The target is a DUF1905 domain-containing protein from Actinomycetota, possibly one domain of a longer chain. Its site is a patch of strands and loops rich in aromatic and other nonpolar side chains, and the binder is a nanobody.

Target sequence: MVTKFKGVMIEWRGPSPFYFVPIPEGPSKKIKAMAAQLSYGWGVIPVLGKIGKTDFSTALIPKDGLYYLPIKNAVRFAEKLEVGSEVSVSISVGS

Starting nanobody: QVQLVESGGGLVQPGGSLRLSCAASGFTIDDYVMAWFRQAPGKEREGVSWLLSILNTTTYVDSVKDRFTISRHNANNTVYLQMNMLKPEDTAIYYCAAISNDNLGRRDGDFDYWGQGTQVTVSS

Predicted structure:
Amino acid sequence: MVTKFKGVMIEWRGPSPFYFVPIPEGPSKKIKAMAAQLSYGWGVIPVLGKIGKTDFSTALIPKDGLYYLPIKNAVRFAEKLEVGSEVSVSISVGS
Amino acid sequence: QVQLVESGGGLVQPGGSLRLSCAASGFTIDDYVMAWFRQAPGKEREGVSWLLSILNTTTYVDSVKDRFTISRHNANNTVYLQMNMLKPEDTAIYYCAAISNDNLGRRDGDFDYWGQGTQVTVSS
């Protein structure tokens, strides 16, 4: 199952910086409706993603009624993504 | 050397409370998803609660929601599971586990580190 969306990349600073694209409310609700069938049982949802030419794997993190898509450094560098820029994303759930 | 050491298990009456501790050494819990799993006799191990240090997010399996609380204390590198309103169905060996934030999306059961477990028994 494939979902496409646009979101603005943000930075989260803990001990190390991490980067995320918050998934808009509409697509997040669709993902939540499927979550019981697709979750590993620990609350995150494994996904395969594509930004530009780069494919990647990660897991969606639920927060504040939305899902957040982690953006690993390899993806950020390959697609030259910047914090604050809008990113077009395609994700598929279920491997 | 990485270690996860659980403590705080024991025998408790239905409706009672226990607090499990998981002391981590060899890594900083802020860089990991910390989780509690449990395994009842004759059953498969199941996830109970997860603490994702990134985005400061916690999640719970539905059967323990509103009764169990996962938390952390960074100064002693320890994760806790506060278990309230315990039921006989909560009887299990409880395991602490950790997976790095960078390894999110791995398949179930592929956490990087596991403790040896602590027994919780809720006697009717």

Every structure and binding effect described here is a computed prediction, not a measurement. Numbering runs sequentially along each chain, not by an antibody scheme. Each trial mutates the best nanobody so far, called the baseline.

Trial 1. Compared with the baseline, do L52I in CDR2 and R107N and F111L in CDR3 improve predicted binding?

Result: No, it declines, and no reliable pose emerges. In the baseline, Leu52 rests on target Ile61 and Phe111 on target Trp42, while Arg107 only grazes the target. Reshaping either nonpolar contact may be costly, but no mutation is isolated.

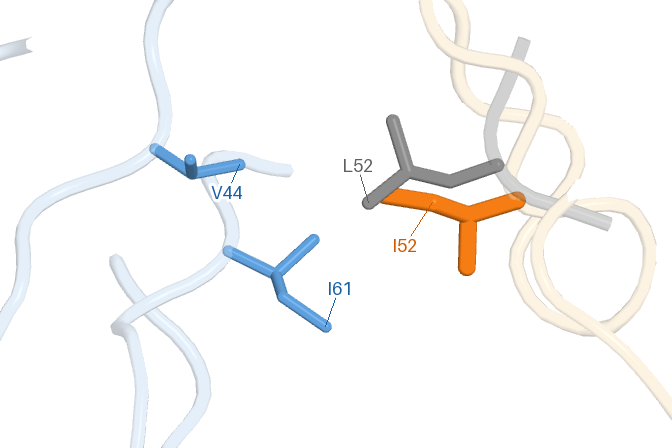
L52I is shown near target Val44 and Ile61, with the old side chain gray, the new one orange and target residues blue. Throughout, dashed lines are the polar contacts of just the one model drawn; the text follows the consensus of the predictions, so the two can differ.

Trial 2. True or false: D30S (CDR1), T57D (CDR2) and R107L together change predicted binding very little.

Result: False; it deteriorates, leaving the pose uncertain. The original Asp30 lies against target Pro15, and Thr57 against target Ile61. A charge beside that isoleucine is one plausible cause.

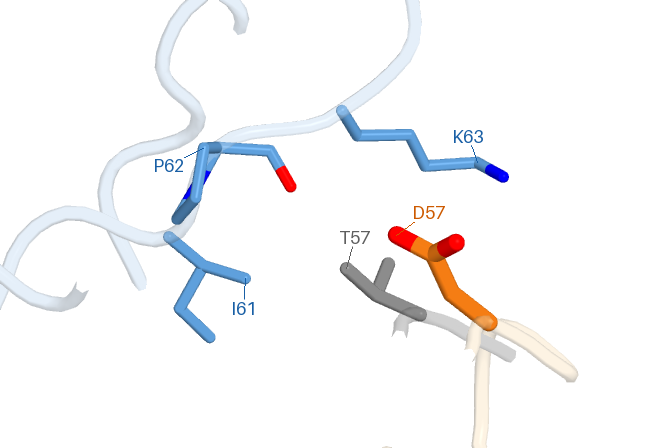
T57D is shown near target Ile61, Pro62 and Lys63.

Trial 3. Which is predicted to bind more tightly, the CDR3 variant L104T or the baseline?

Result: The baseline; the variant has no dependable pose. Leu104 only brushes target Thr58, Ala59 and Lys72, so its contacts hardly explain the loss.

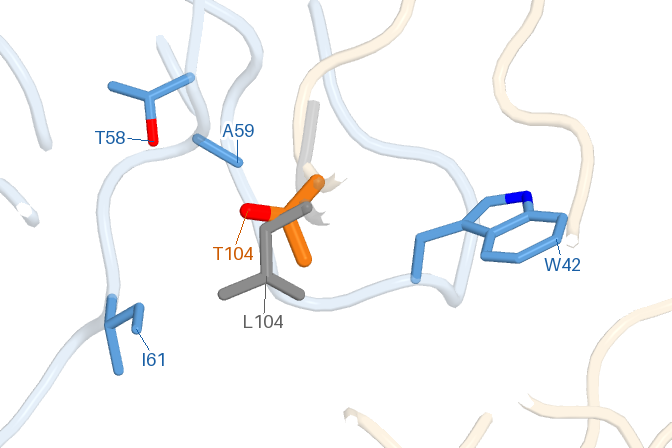
L104T is shown near target Trp42, Thr58, Ala59 and Ile61.

Trial 4. Is the CDR3 variant R106D predicted to be a poorer binder than the baseline?

Result: No, an equivalent one, and the baseline stays. Arg106 skims target Tyr40, whereas aspartate hydrogen-bonds to target Ser57 and forms a salt bridge with target Lys72. These bonds may only repay the cost of shedding water.

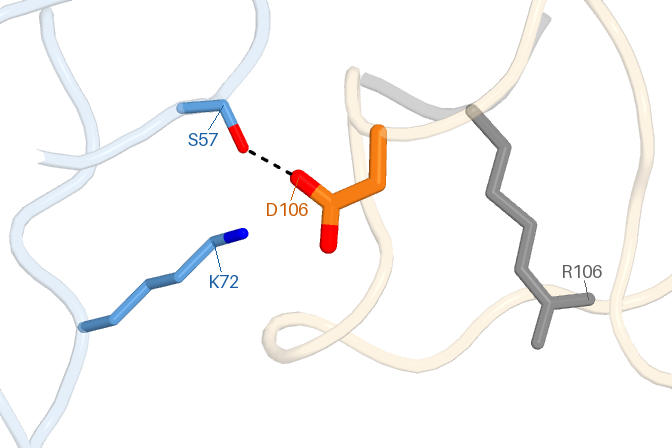
R106D is shown with target Ser57 and Lys72.

Trial 5. How do W50S and L55I, both in CDR2, change predicted binding?

Result: They leave it about as is and are not kept. Serine still meets target Trp42. Isoleucine retains leucine's packing on target Trp12, Phe20, Ile61 and Lys63, and its backbone hydrogen bond to Lys63. A large ring at 50 seems dispensable here.

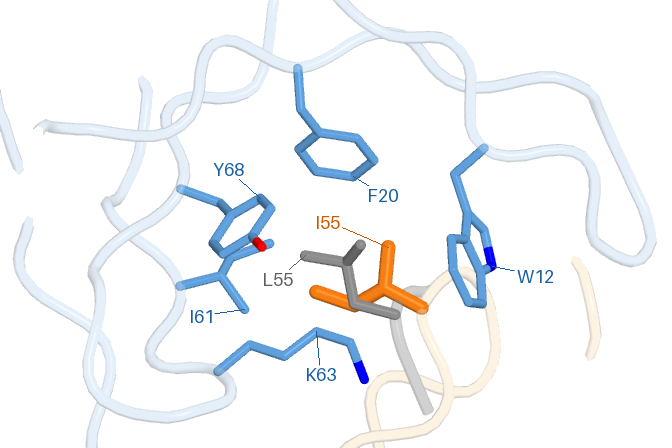
L55I is shown among target Trp12, Phe20, Ile61, Lys63 and Tyr68.

Trial 6. Do W50N, S53D (CDR2) and G105R (CDR3) improve predicted binding over the baseline?

Result: No, it declines, with no trustworthy pose. Trp50 gives up its ring beside target Trp42, the noncontacting Ser53 gains a charge, and Gly105, close to target Pro46, Thr58 and Ala59, gains bulk. Any could be responsible.

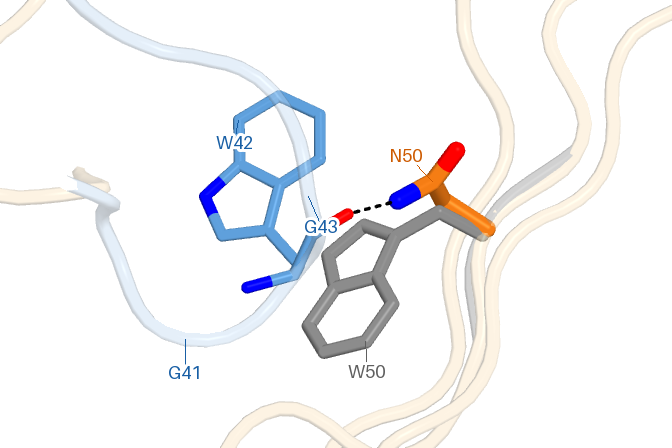
W50N is shown near target Gly41, Trp42 and Gly43.

Trial 7. True or false: L55V changes predicted binding very little.

Result: True, so the baseline stands. The shorter valine still reaches target Trp12 and Lys63 but loses Phe20, Ile61 and the backbone hydrogen bond. Leucine's extra contacts apparently add little.

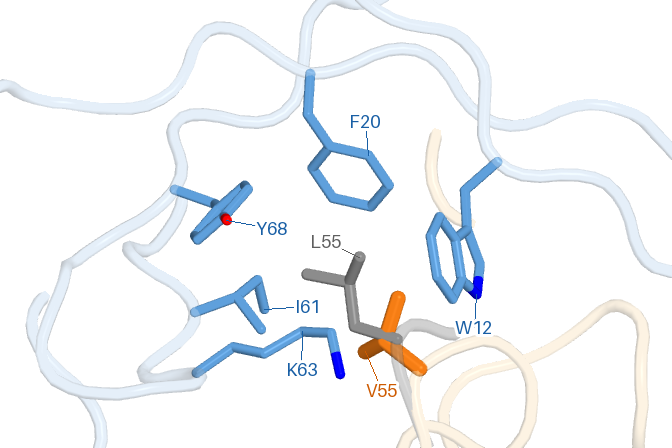
L55V is shown among target Trp12, Phe20, Ile61, Lys63 and Tyr68.

Trial 8. Which is predicted to bind more tightly, the baseline or the CDR3 variant with G105S and D108M?

Result: Neither; they look equivalent, and the baseline stays. Methionine trades Asp108's hydrogen bond to target Trp42 for packing on target Tyr40, Trp42 and Val44. Ser105 remains peripheral, and binder Asp31 gains contacts with target Ser16 and Phe18. Gains and losses may cancel.

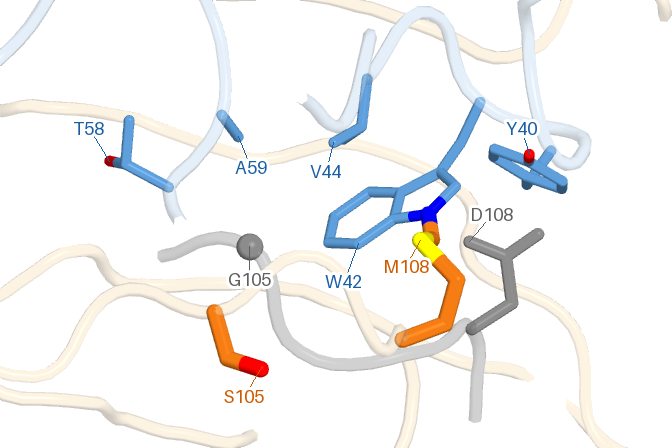
D108M and G105S are shown near target Tyr40, Trp42, Val44, Thr58 and Ala59.

Trial 9. Is L104D predicted to make a poorer binder than the baseline?

Result: Yes, a poorer one, without a settled pose. Threonine and aspartate both do worse here, suggesting that this position prefers a nonpolar side chain despite leucine's light contacts.

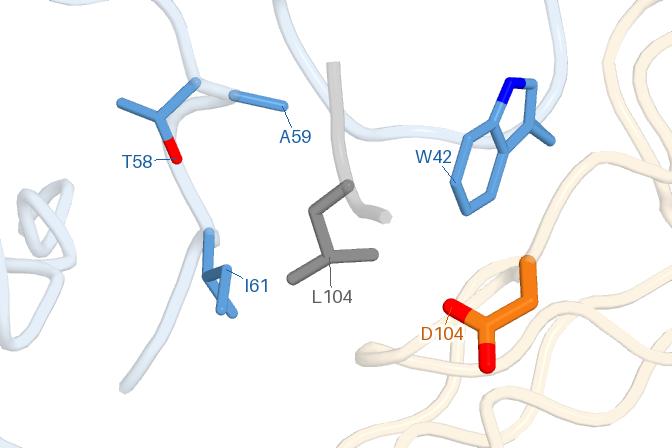
L104D, laid onto the baseline's pose, is shown near target Trp42, Thr58, Ala59 and Ile61.

Trial 10. How do W50F and L55Q change predicted binding?

Result: They leave it much the same and are dropped. Phe50 extends from target Trp42 to Val44 and Ile61, while polar Gln55 keeps only target Trp12. One change may offset the other.

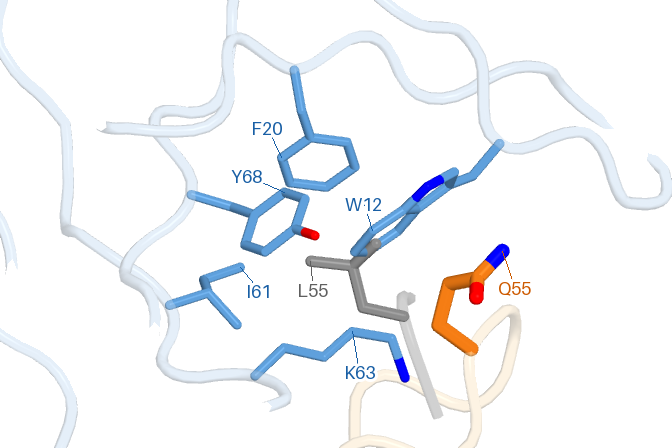
L55Q is shown among target Trp12, Phe20, Ile61, Lys63 and Tyr68.

Trial 11. Do the CDR2 mutations W50D and I54T improve predicted binding over the baseline?

Result: No, it declines, and the binder cannot be placed reliably. The original Trp50 meets target Trp42, and Ile54 meets target Phe18 and Phe20. Charged or polar replacements probably suit these rings less well, though their separate effects are unknown.

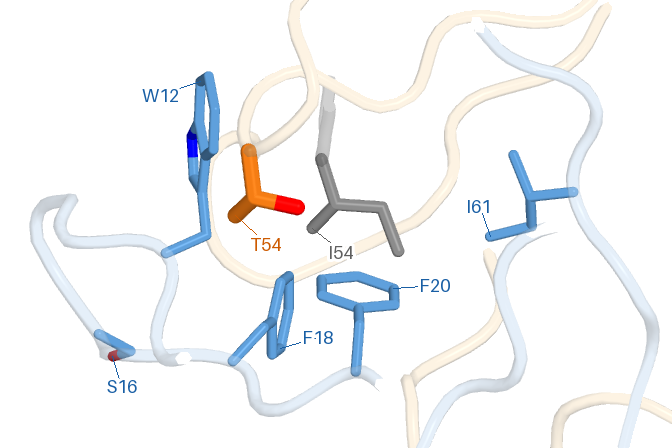
I54T is shown near target Trp12, Ser16, Phe18, Phe20 and Ile61.

Trial 12. True or false: T59D (CDR2), R106N and F111N together change predicted binding very little.

Result: False; it deteriorates, and no convincing pose forms. In the baseline, Thr59 hydrogen-bonds to the backbone of target Trp42 and Phe111 packs against that residue. Since position 106 tolerates aspartate, disturbing these two seems the likelier cause.

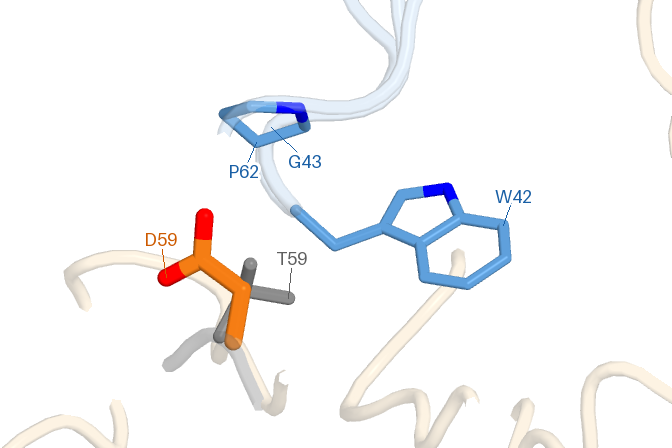
T59D is shown near target Trp42, Gly43 and Pro62.

Trial 13. Which is predicted to bind more tightly, the baseline or the variant with I54M and L55F?

Result: The variant, by a wide margin, and it becomes the baseline. Met54 keeps target Phe18 and Phe20 and adds Ile61 and Pro70. Phe55 keeps leucine's packing partners and adds target Tyr68, though the backbone hydrogen bond goes. The pose shifts, bringing binder Leu52 onto target Trp42. A flexible chain and a broad ring probably fill this aromatic patch better, but the credit belongs to the pair.

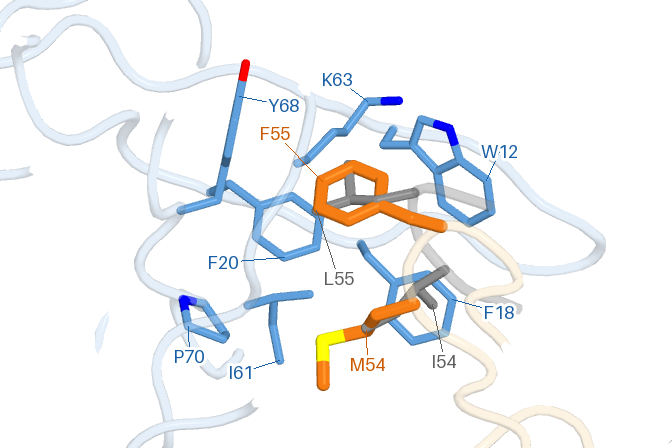
L55F and I54M are shown among target Trp12, Phe18, Phe20, Ile61, Lys63, Tyr68 and Pro70.

Trial 14. Is L52F predicted to make a poorer binder than the new baseline?

Result: Yes, a poorer one. Phenylalanine keeps target Ile61 but exchanges Trp42 for Pro62. The pose shifts, and binder Val33 and Thr59 also lose their packing on Trp42, which may outweigh the contacts gained elsewhere.

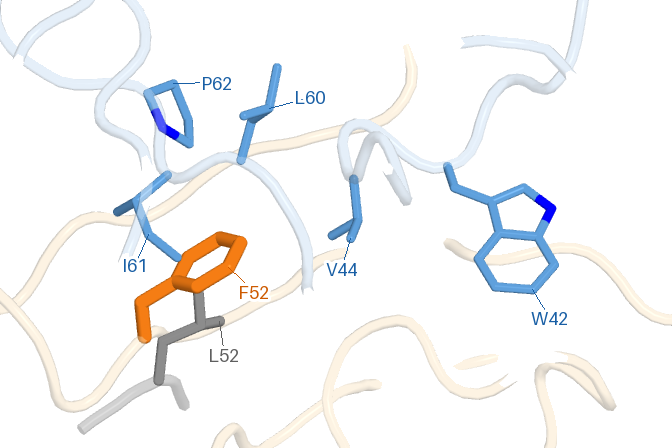
L52F is shown near target Trp42, Val44, Leu60, Ile61 and Pro62.

Trial 15. Do D30E, L52F and R106H improve predicted binding over the baseline?

Result: No, it declines sharply. Glu30 still meets target Pro15, and Phe52 moves from target Trp42 to Val44, keeping Ile61. His106 loses the backbone hydrogen bond that Arg106 now makes to target Tyr40 and finds no stable partner. In the shifted pose, binder Met54 also leaves target Pro70.

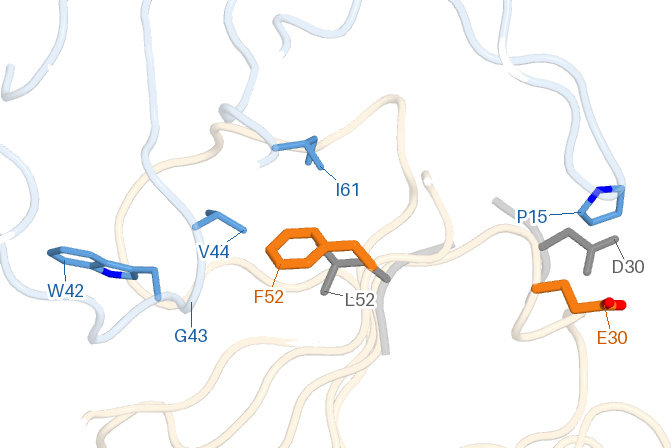
L52F and D30E are shown near target Pro15, Trp42, Gly43, Val44 and Ile61.

Trial 16. True or false: L52F, R106H and D108P together change predicted binding very little.

Result: False; it improves, and all three carry forward. In another shifted pose, Phe52 lies on target Phe20 and Ile61. His106 trades the bond to target Tyr40 for a backbone hydrogen bond to target Trp42, and packs on Val44 and Pro46. Neither the baseline's Asp108 nor proline makes steady contact. Proline may shape CDR3 favorably, but trial 15 also differs at position 30, so its role is not isolated.

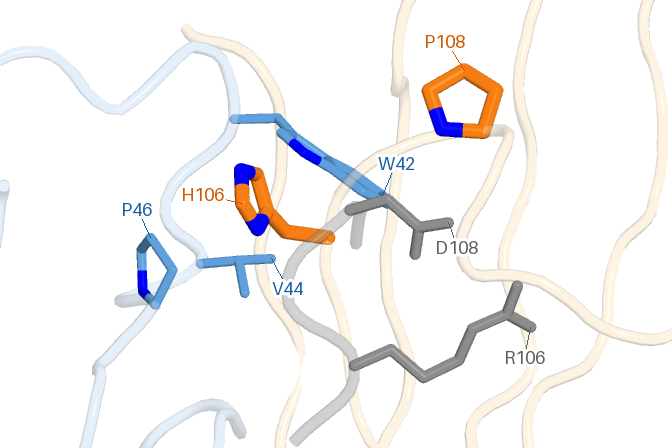
R106H and D108P are shown near target Trp42, Val44 and Pro46, with the old binder laid onto the new pose.

Trial 17. Which is predicted to bind more tightly, the L104I variant or the baseline?

Result: The variant, which is kept. Leu104 now rests on target Ile61, whereas isoleucine meets target Pro70; binder Asp102 loses target Phe18. Isoleucine stays nonpolar, unlike threonine and aspartate, and its shape may fit this pose better.

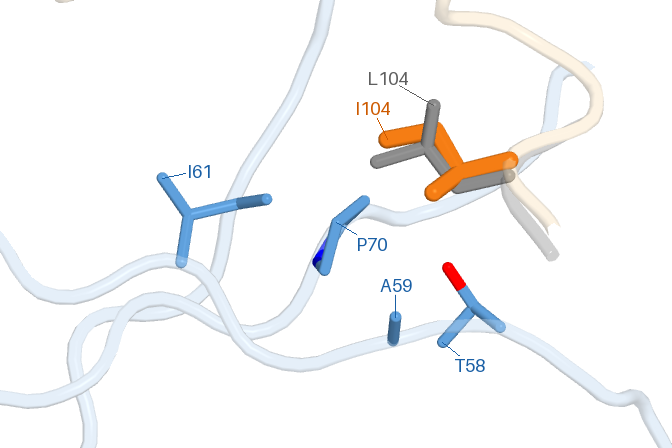
L104I is shown near target Thr58, Ala59, Ile61 and Pro70.

The best design carries L52F, I54M, L55F, L104I, R106H and D108P. It has a confidently modelled interface and is predicted to bind far better than the start.

Final nanobody: QVQLVESGGGLVQPGGSLRLSCAASGFTIDDYVMAWFRQAPGKEREGVSWLFSMFNTTTYVDSVKDRFTISRHNANNTVYLQMNMLKPEDTAIYYCAAISNDNIGHRPGDFDYWGQGTQVTVSS

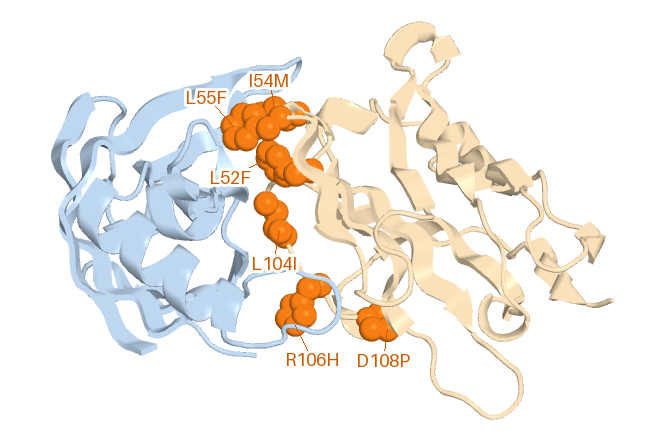
The final complex shows the target in pale blue, the binder in pale orange and side chains differing from the start as orange spheres.

The predictions favor large nonpolar CDR2 side chains, Met54 and Phe55 together, against target Trp12, Phe18, Phe20, Ile61 and Tyr68. They also favor surrounding target Trp42, here with binder Ala35, Phe37, Trp50 and Val61, plus hydrogen bonds from Thr59 and the backbones of Tyr60 and His106. Binder position 104 does best with a nonpolar side chain, isoleucine in the final pose, and Phe52 is favored only alongside His106 and Pro108. Polar binder residues serve at the rim, with Asp31 bonding to target Ser16, and Asp102 and Asn103 to target Asn73 and Lys72.

The predictions disfavor threonine or aspartate at 104, Phe52 on its own, and combinations that put aspartate beside the nonpolar core at 50, 57 or 59. An added salt bridge at the rim brings no predicted gain by itself.